# Recognition of a monooxygenase by a helical minibinder

The target was a monooxygenase from Pseudomonadota, possibly a single domain of the protein. The site spanned several strands, their adjoining loops and a short stretch of helix, and the partner was an 89-residue minibinder. All structures and binding outcomes here were predicted by computation, and none was measured in an assay.

Target sequence: MAQLVSITLQDTNDGRMIADAIRQDNPGVETLSMPGALKLDRAGDLVIRASTVSEKLGREWDPQEIHMTMISMAGNLDEDDDYFALSWNR

Starting binder sequence: SSDEEFEKLVEKVLEGLVDVFKQDKKGAENIKLPKNPKERFLEFVFNVVEDYAKELGIEDEEVIEEAKEFLAERIDELFDAFVEFLENN

Here is the predicted structure of the unmutated complex.
Amino acid sequence: MAQLVSITLQDTNDGRMIADAIRQDNPGVETLSMPGALKLDRAGDLVIRASTVSEKLGREWDPQEIHMTMISMAGNLDEDDDYFALSWNR
Amino acid sequence: SSDEEFEKLVEKVLEGLVDVFKQDKKGAENIKLPKNPKERFLEFVFNVVEDYAKELGIEDEEVIEEAKEFLAERIDELFDAFVEFLENN
């Protein structure tokens, strides 16, 4: 069974738009709605692309801004100007 | 009454936080927190208050703000419990 990566976001307008972007770019991601939060799980890896999030928000979004919306995450972090990614074994 | 709504809201929020802690941990290892994690956690707790107020049909803004203040006064304890749960489960 593949190890899940996950990110838990605040259930705010920004959080919902970031979740939409994640679902668009990561086929097979599953969303669990919880009180005040959204948890997104995916087998193996997950990428959050600045371009997709910016499109959903209607403004420029820097991947570093994820820290303003995130509650927690699981996986190995790979962060760049264009994306925020989680994976195992890296 | 507003006192009854306040107590019901706070109780529901505390129960809900335990559920979120359990789900947040489910199936995951190497859990990491964002920058300024206590501030992010407090924001999350406020979101939980608002979500449960809506679910319970509580519209009295004074009750909602009192619940937020009550939990904010205890945020250090709540955050420490959250971190401890992540590290030990």
């Amino acid at each position: 069974m593949a190890q899940l990566v996950s990110i838990t976001l605040q259930d705010t307008n920004d959080g919902r738009m970031i979740a939409d972007a994640i679902r668009q770019d990561n086929p097979g991601v599953e969303t669990l709605s919880m009180p005040g939060a959204l948890k997104l799980d995916r087998a193996g890896d997950l990428v959050i692309r600045a371009s997709t999030v910016s499109e959903k928000l209607g403004r420029e979004w820097d991947p570093q801004e994820i820290h303003m919306t995130m509650i927690s995450m699981a996986g190995n972090l790979d962060e760049d100007d264009d994306y925020f990614a989680l994976s195992w074994n890296r | 009454s507003s006192d009854e709504e306040f107590e019901k809201l706070v109780e529901k929020v505390l129960e809900g936080l335990v559920d979120v802690f359990k789900q947040d941990k489910k199936g995951a290892e190497n859990i990491k927190l964002p920058k300024n994690p206590k501030e992010r956690f407090l924001e999350f707790v406020f979101n939980v208050v608002e979500d449960y107020a809506k679910e319970l049909g509580i519209e009295d803004e004074e009750v909602i703000e009192e619940a937020k203040e009550f939990l904010a006064e205890r945020i250090d304890e709540l955050f420490d419990a959250f971190v401890e749960f992540l590290e030990n489960n």

At the start, the binder's first helix lay against target L32 and M34, the following loop ran along target H67 to G75, and the second helix faced target Q10, P35 and M68. Each trial edited the working design, meaning the best binder so far, and was compared with it.

## The second helix

In trial 1, R40E was predicted to weaken binding greatly. Binder R40 had rested against target M68, whereas the variant had no reliable placement on the target. Glutamate both shortens the side chain and reverses its charge, and either could have mattered. R40 stayed.

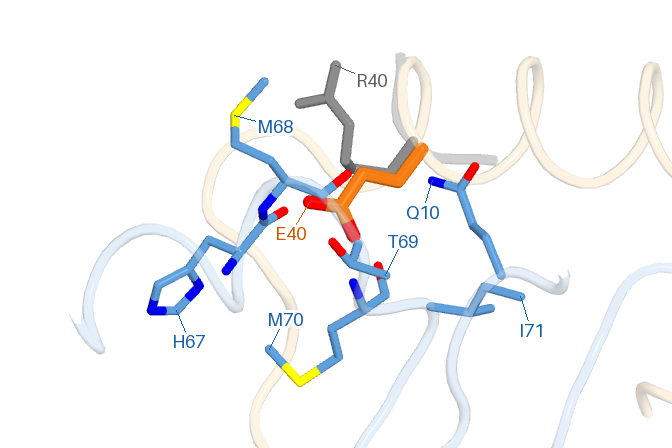
R40E near target H67, M68 and I71, with the variant laid onto the earlier pose, the old side chain gray, the new one orange and target residues blue. Each close-up shows one of several predicted models, with close polar atoms joined by dashes; a bond that most other predictions lack is treated as absent in the text.

N47S, in trial 2, was predicted to be deleterious and was set aside. Binder N47 had formed a hydrogen bond with target Q10. Serine may be too short to reach that partner, although the variant's pose was too uncertain to confirm this.

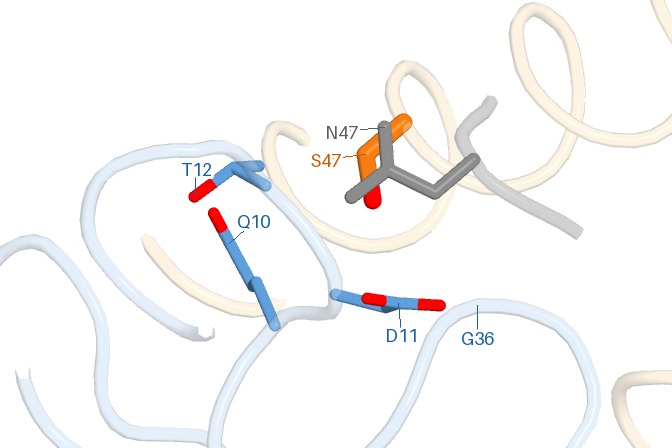
N47S beside target Q10, D11, T12 and G36.

## The loop and the end of the first helix

Trial 3 made A28H, which was predicted to strengthen binding. Alanine had only grazed target A74, while histidine packed against target L4, S6 and A74. The larger ring probably covered enough strand surface to outweigh the loss of a contact between binder N30 and target W88. A28H entered the working design.

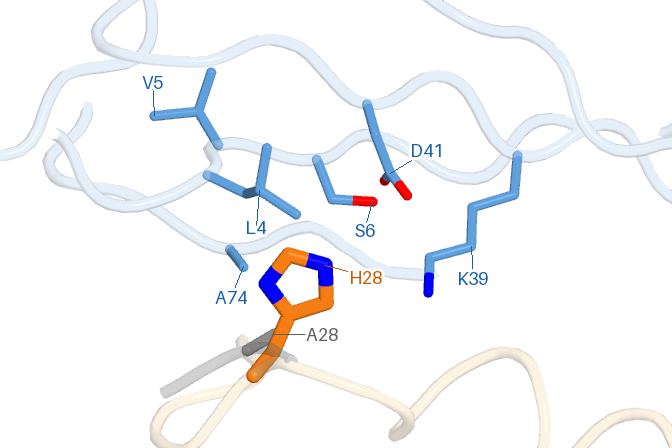
A28H among target L4, S6 and A74.

D24T+K32L, in trial 4, was predicted to be neutral and was not kept. Threonine lost the hydrogen bonds of binder D24 to target T8, K39 and S72. Leucine lost the bond from binder K32 to the backbone of target G75, but preserved both packing and backbone pairing with target M73. The lost bonds thus seemed dispensable, though the two edits could have offset each other.

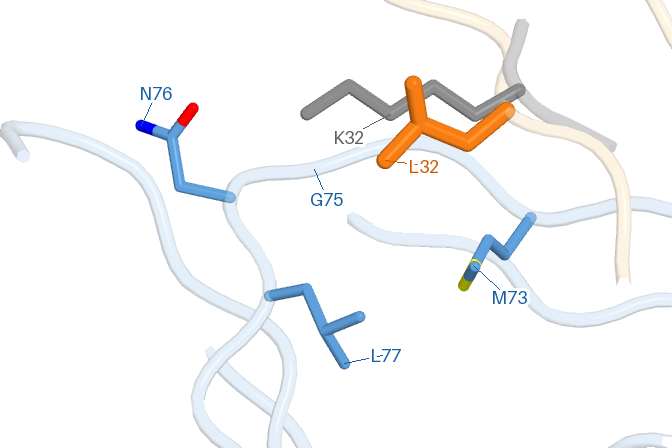
K32L alongside target M73, G75, N76 and L77.

A large weakening of binding was predicted for L33S+P34N in trial 5, and both edits were dropped. Binder P34 had nestled against target H67, M70 and I71, with binder L33 only brushing target I71 to M73. With two polar replacements, no dependable pose emerged. Lost nonpolar contact or a looser loop could explain this, but neither edit was isolated.

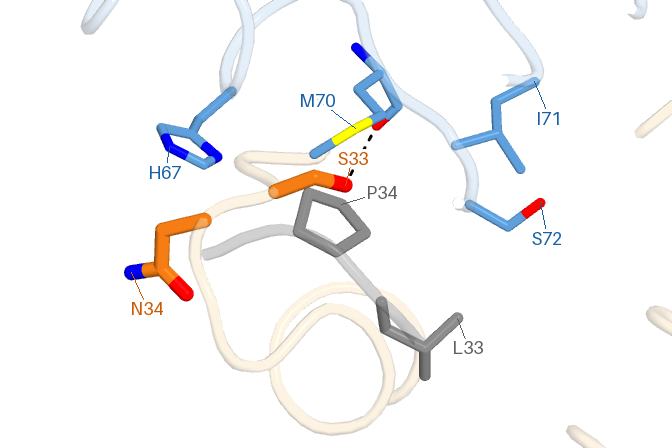
L33S+P34N near target H67, M70, I71 and S72.

In trial 6, D24R was predicted to be strongly deleterious and was rejected. Binder D24 had been hydrogen-bonded to target T8, K39 and S72, and the variant could not be placed with confidence. Since threonine had been tolerated without those bonds, the likelier problem was arginine's bulk or its positive charge near target K39.

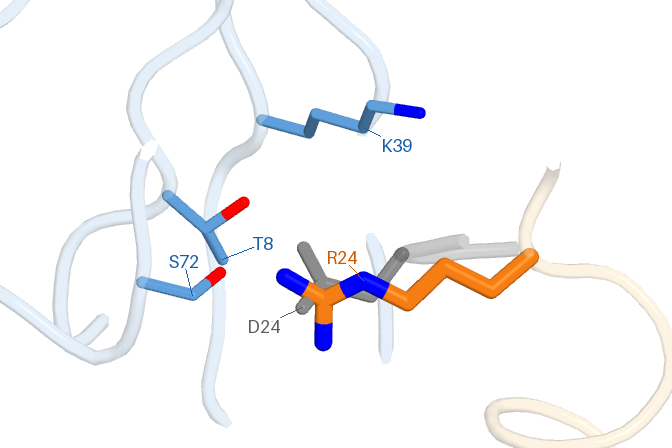
D24R near target T8, K39 and S72, with the variant laid onto the earlier pose.

Trial 7 combined I31V+P34S and was predicted to weaken binding sharply. Binder I31 had made only marginal contact with target S72 to A74, so suspicion fell mainly on replacing the well-packed proline. The variant's uncertain pose could not settle the question, and neither edit was retained.

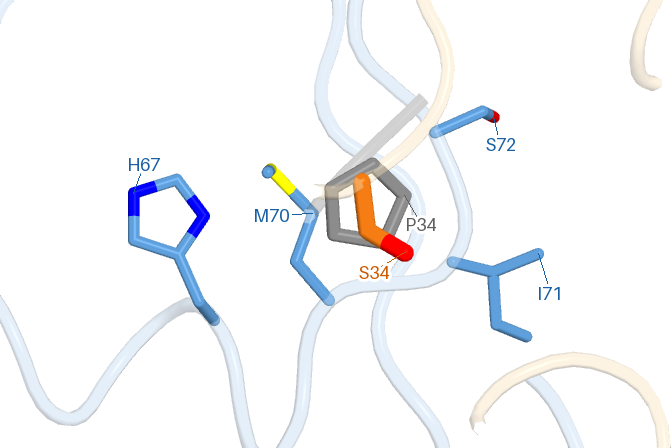
P34S facing target H67, M70, I71 and S72.

P34L alone, in trial 8, was predicted to be highly deleterious, so proline remained. Leucine is also nonpolar, yet no convincing pose replaced the packing on target H67, M70 and I71. This suggested that the site depended on proline's compact ring or its restraint of the backbone, beyond simple hydrophobicity.

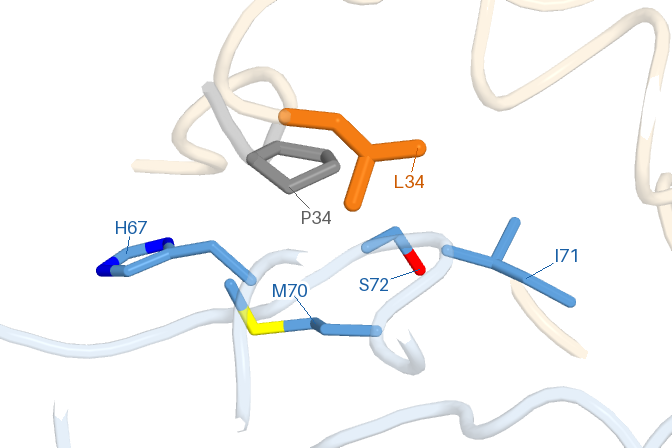
P34L next to target H67, M70, I71 and S72.

## Around the target's P35 loop and neighboring strands

In trial 9, I31Y+D51Y was predicted to be beneficial. Binder D51 had bonded to the backbone of target G36 but sat near the like charge of target D11. Tyrosine removed that charge and packed on target P35, a plausible source of the gain, while binder position 31 stayed in slight contact. Elsewhere, binder K26 gained hydrogen bonds to target S6 and T8, and binder H28 lost its packing on target A74. Both edits were carried forward, their separate effects unresolved.

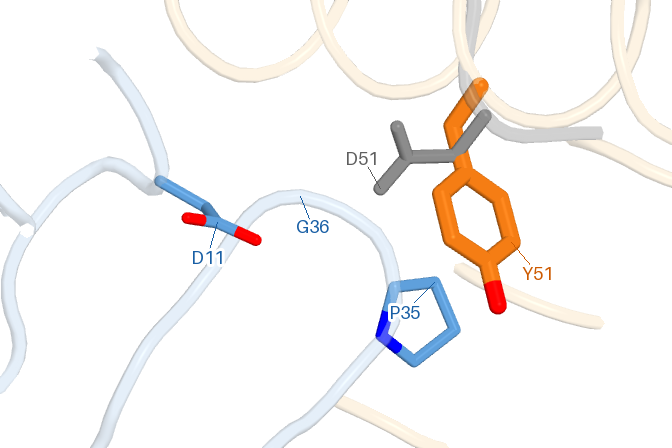
D51Y beside target D11, P35 and G36.

K26W+Y51V, in trial 10, was predicted to weaken binding severely and was discarded. Binder K26 had bonded to target S6, T8 and S72, whereas tryptophan merely skimmed target L4 and K39. Valine gave up the packing of binder Y51 on target P35. Binder V20 also lost its contact with target P35, and binder E43 its bond to target Q10. Either edit could have been responsible.

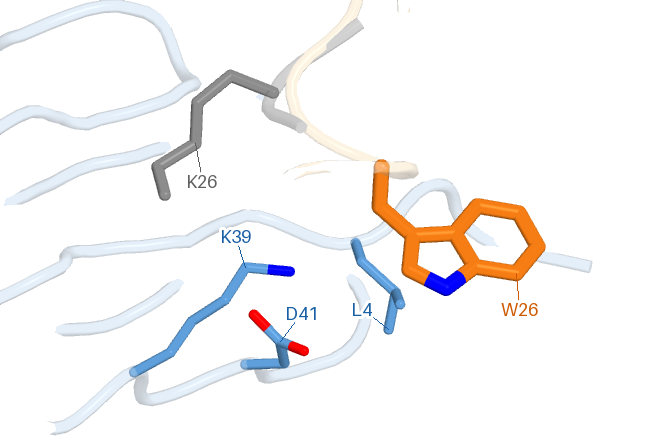
K26W near target L4, K39 and D41, with the old binder laid onto the new pose.

Trial 11 introduced R40W, with a strongly deleterious predicted effect, and arginine was retained. Its contact with target M68 gave way to an unreliable pose. As neither glutamate nor tryptophan could substitute, the position appeared to suit a long, flexible, positive side chain.

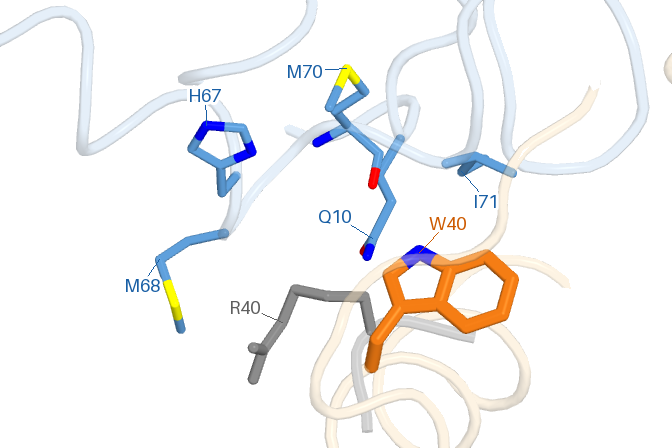
R40W among target Q10, H67, M68 and I71.

For K26F+E43N, in trial 12, binding was predicted to weaken greatly, leaving the working design unchanged. Phenylalanine could not supply lysine's hydrogen bonds to the hydroxyl-bearing target residues S6, T8 and S72. The shorter asparagine lost the bond from binder E43 to target Q10, and binder L86 lost its packing on target S72. The polar losses offered a likely explanation, without showing which mattered more.

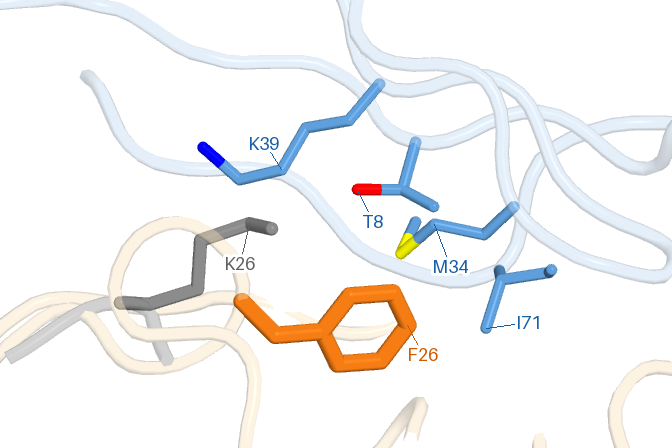
K26F near target T8, M34, K39 and I71, with the old binder laid onto the new pose.

Q23E, in trial 13, was predicted to be highly deleterious and was not adopted. Glutamate kept glutamine's packing on target L32 and M34 and its backbone hydrogen bond to target K39, so local contacts did not explain the result. Farther away, binder K26 lost its bonds to target S6 and T8, while binder H28 gained contacts with target L4 and A74. Placing a charge against nonpolar surface may have been costly.

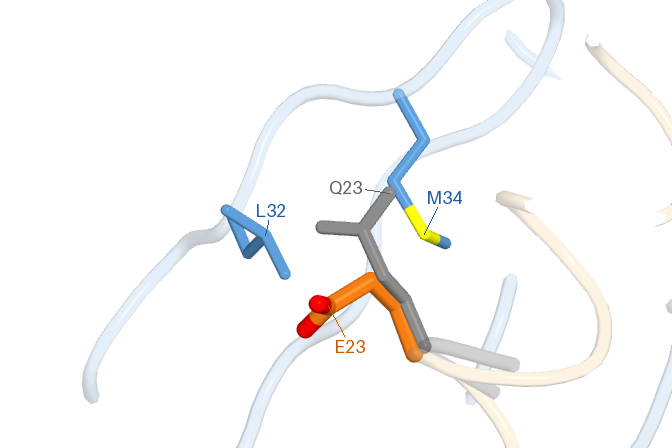
Q23E against target L32 and M34.

Trial 14 paired P34A+Y52E, which was predicted to weaken binding drastically. Binder P34 had packed on target H67, M70 and I71, and binder Y52 on target P35. The variant had no trustworthy pose and was abandoned. This matched the other proline replacements, though losing the aromatic ring may also have contributed.

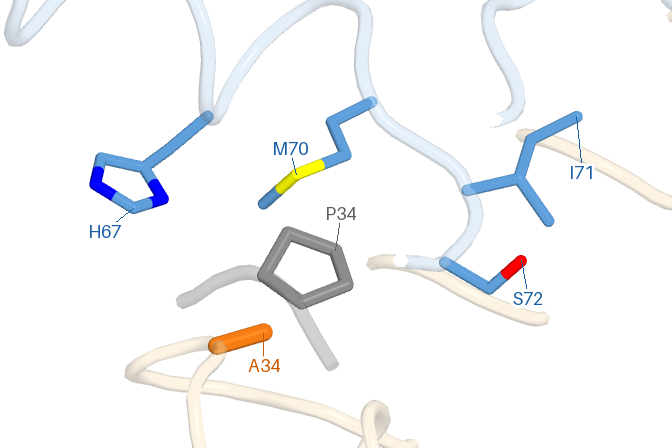
P34A beside target H67, M70, I71 and S72.

## Helices and loop around target S72

In trial 15, L86Q was predicted to be strongly deleterious, so leucine stayed. Binder L86, in the third helix, had leaned on target S72, whereas glutamine made no lasting target contact. Binder F82 also lost its packing on target I71, and binder K26 its bond to target S72. New bonds from binder N30 to target G75 and N76 apparently did not compensate. Leucine may have helped to seat its neighbors.

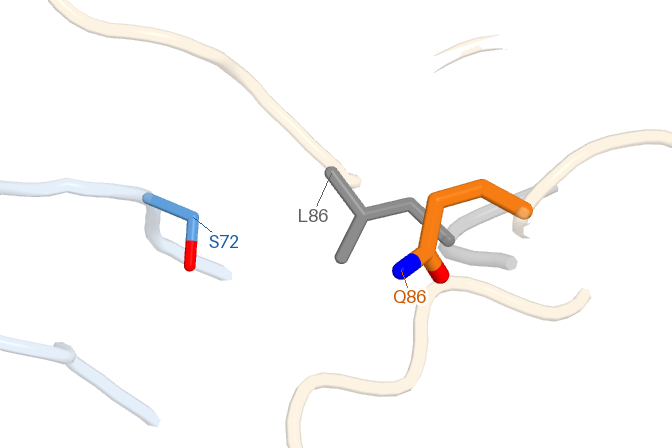
L86Q near target S72.

D19Y+D24I, in trial 16, was predicted to strengthen binding. Binder D19 had lacked a stable target partner, but tyrosine reached target M34 and P35. Isoleucine kept the packing on target T8 without aspartate's hydrogen bonds to target T8 and S72. Added nonpolar contact probably outweighed these losses, along with those of binder V20 on target P35 and binder K26 on target S6. Both edits joined the working design, and neither could be credited alone.

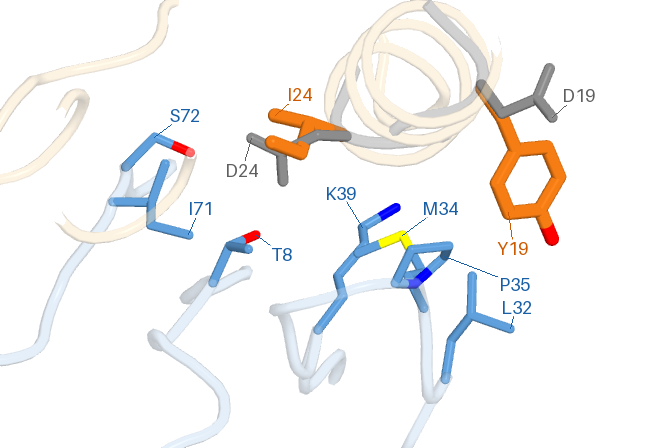
D19Y+D24I with target T8, M34, P35, K39 and S72.

Trial 17 made the reversion Y31I, which was predicted to be beneficial and was kept. Tyrosine had by then packed on target A74, while isoleucine only lightly touched target S72 to A74, and binder F82 lost its packing on target I71. The contacts therefore did not explain the gain. The result did suggest that D51Y had been the useful half of trial 9.

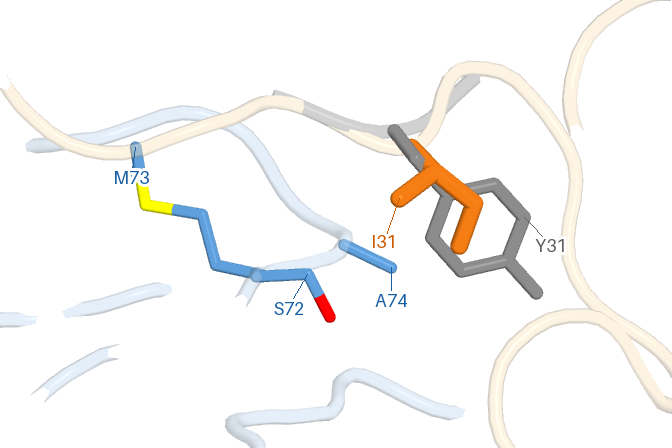
Y31I alongside target S72, M73 and A74.

## The interface as a whole

The best design was that of trial 17, which differed from the start by D19Y+D24I+A28H+D51Y. It was predicted to bind far more strongly than the starting binder, through a confidently modelled interface.

Final binder sequence: SSDEEFEKLVEKVLEGLVYVFKQIKKGHENIKLPKNPKERFLEFVFNVVEYYAKELGIEDEEVIEEAKEFLAERIDELFDAFVEFLENN

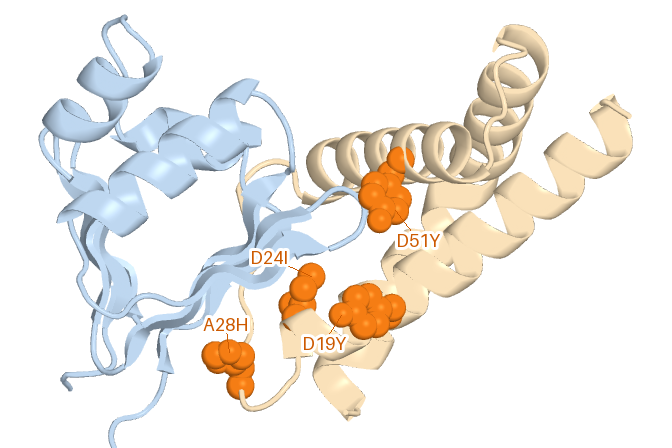
The final complex, with the target pale blue, the binder pale orange and side chains that differ from the start as orange spheres.

The predictions favored a binder that covered target M34 and P35 with aromatic and nonpolar side chains, supplied by Y19, V20, V48, Y51 and Y52. In the binder's loop they favored histidine at 28 against the target strands, backbone pairing from 32 to target M73, and proline at 34 against target H67, M70 and I71. They also favored keeping binder R40 on target M68, neutral Q23 on target L32 and M34, L86 near target S72, and polar side chains at binder 43 and 47 long enough to reach target Q10. The evidence for binder positions 19, 43, 51 and 52 came only from paired edits, and 20 and 48 were never varied.

The binder changes disfavored by the predictions were every tested replacement of P34 or R40, arginine at 24, glutamate at 23, serine at 47, glutamine at 86 and, in paired edits, aromatic residues at 26. An acidic side chain near target D11 also appeared worth avoiding.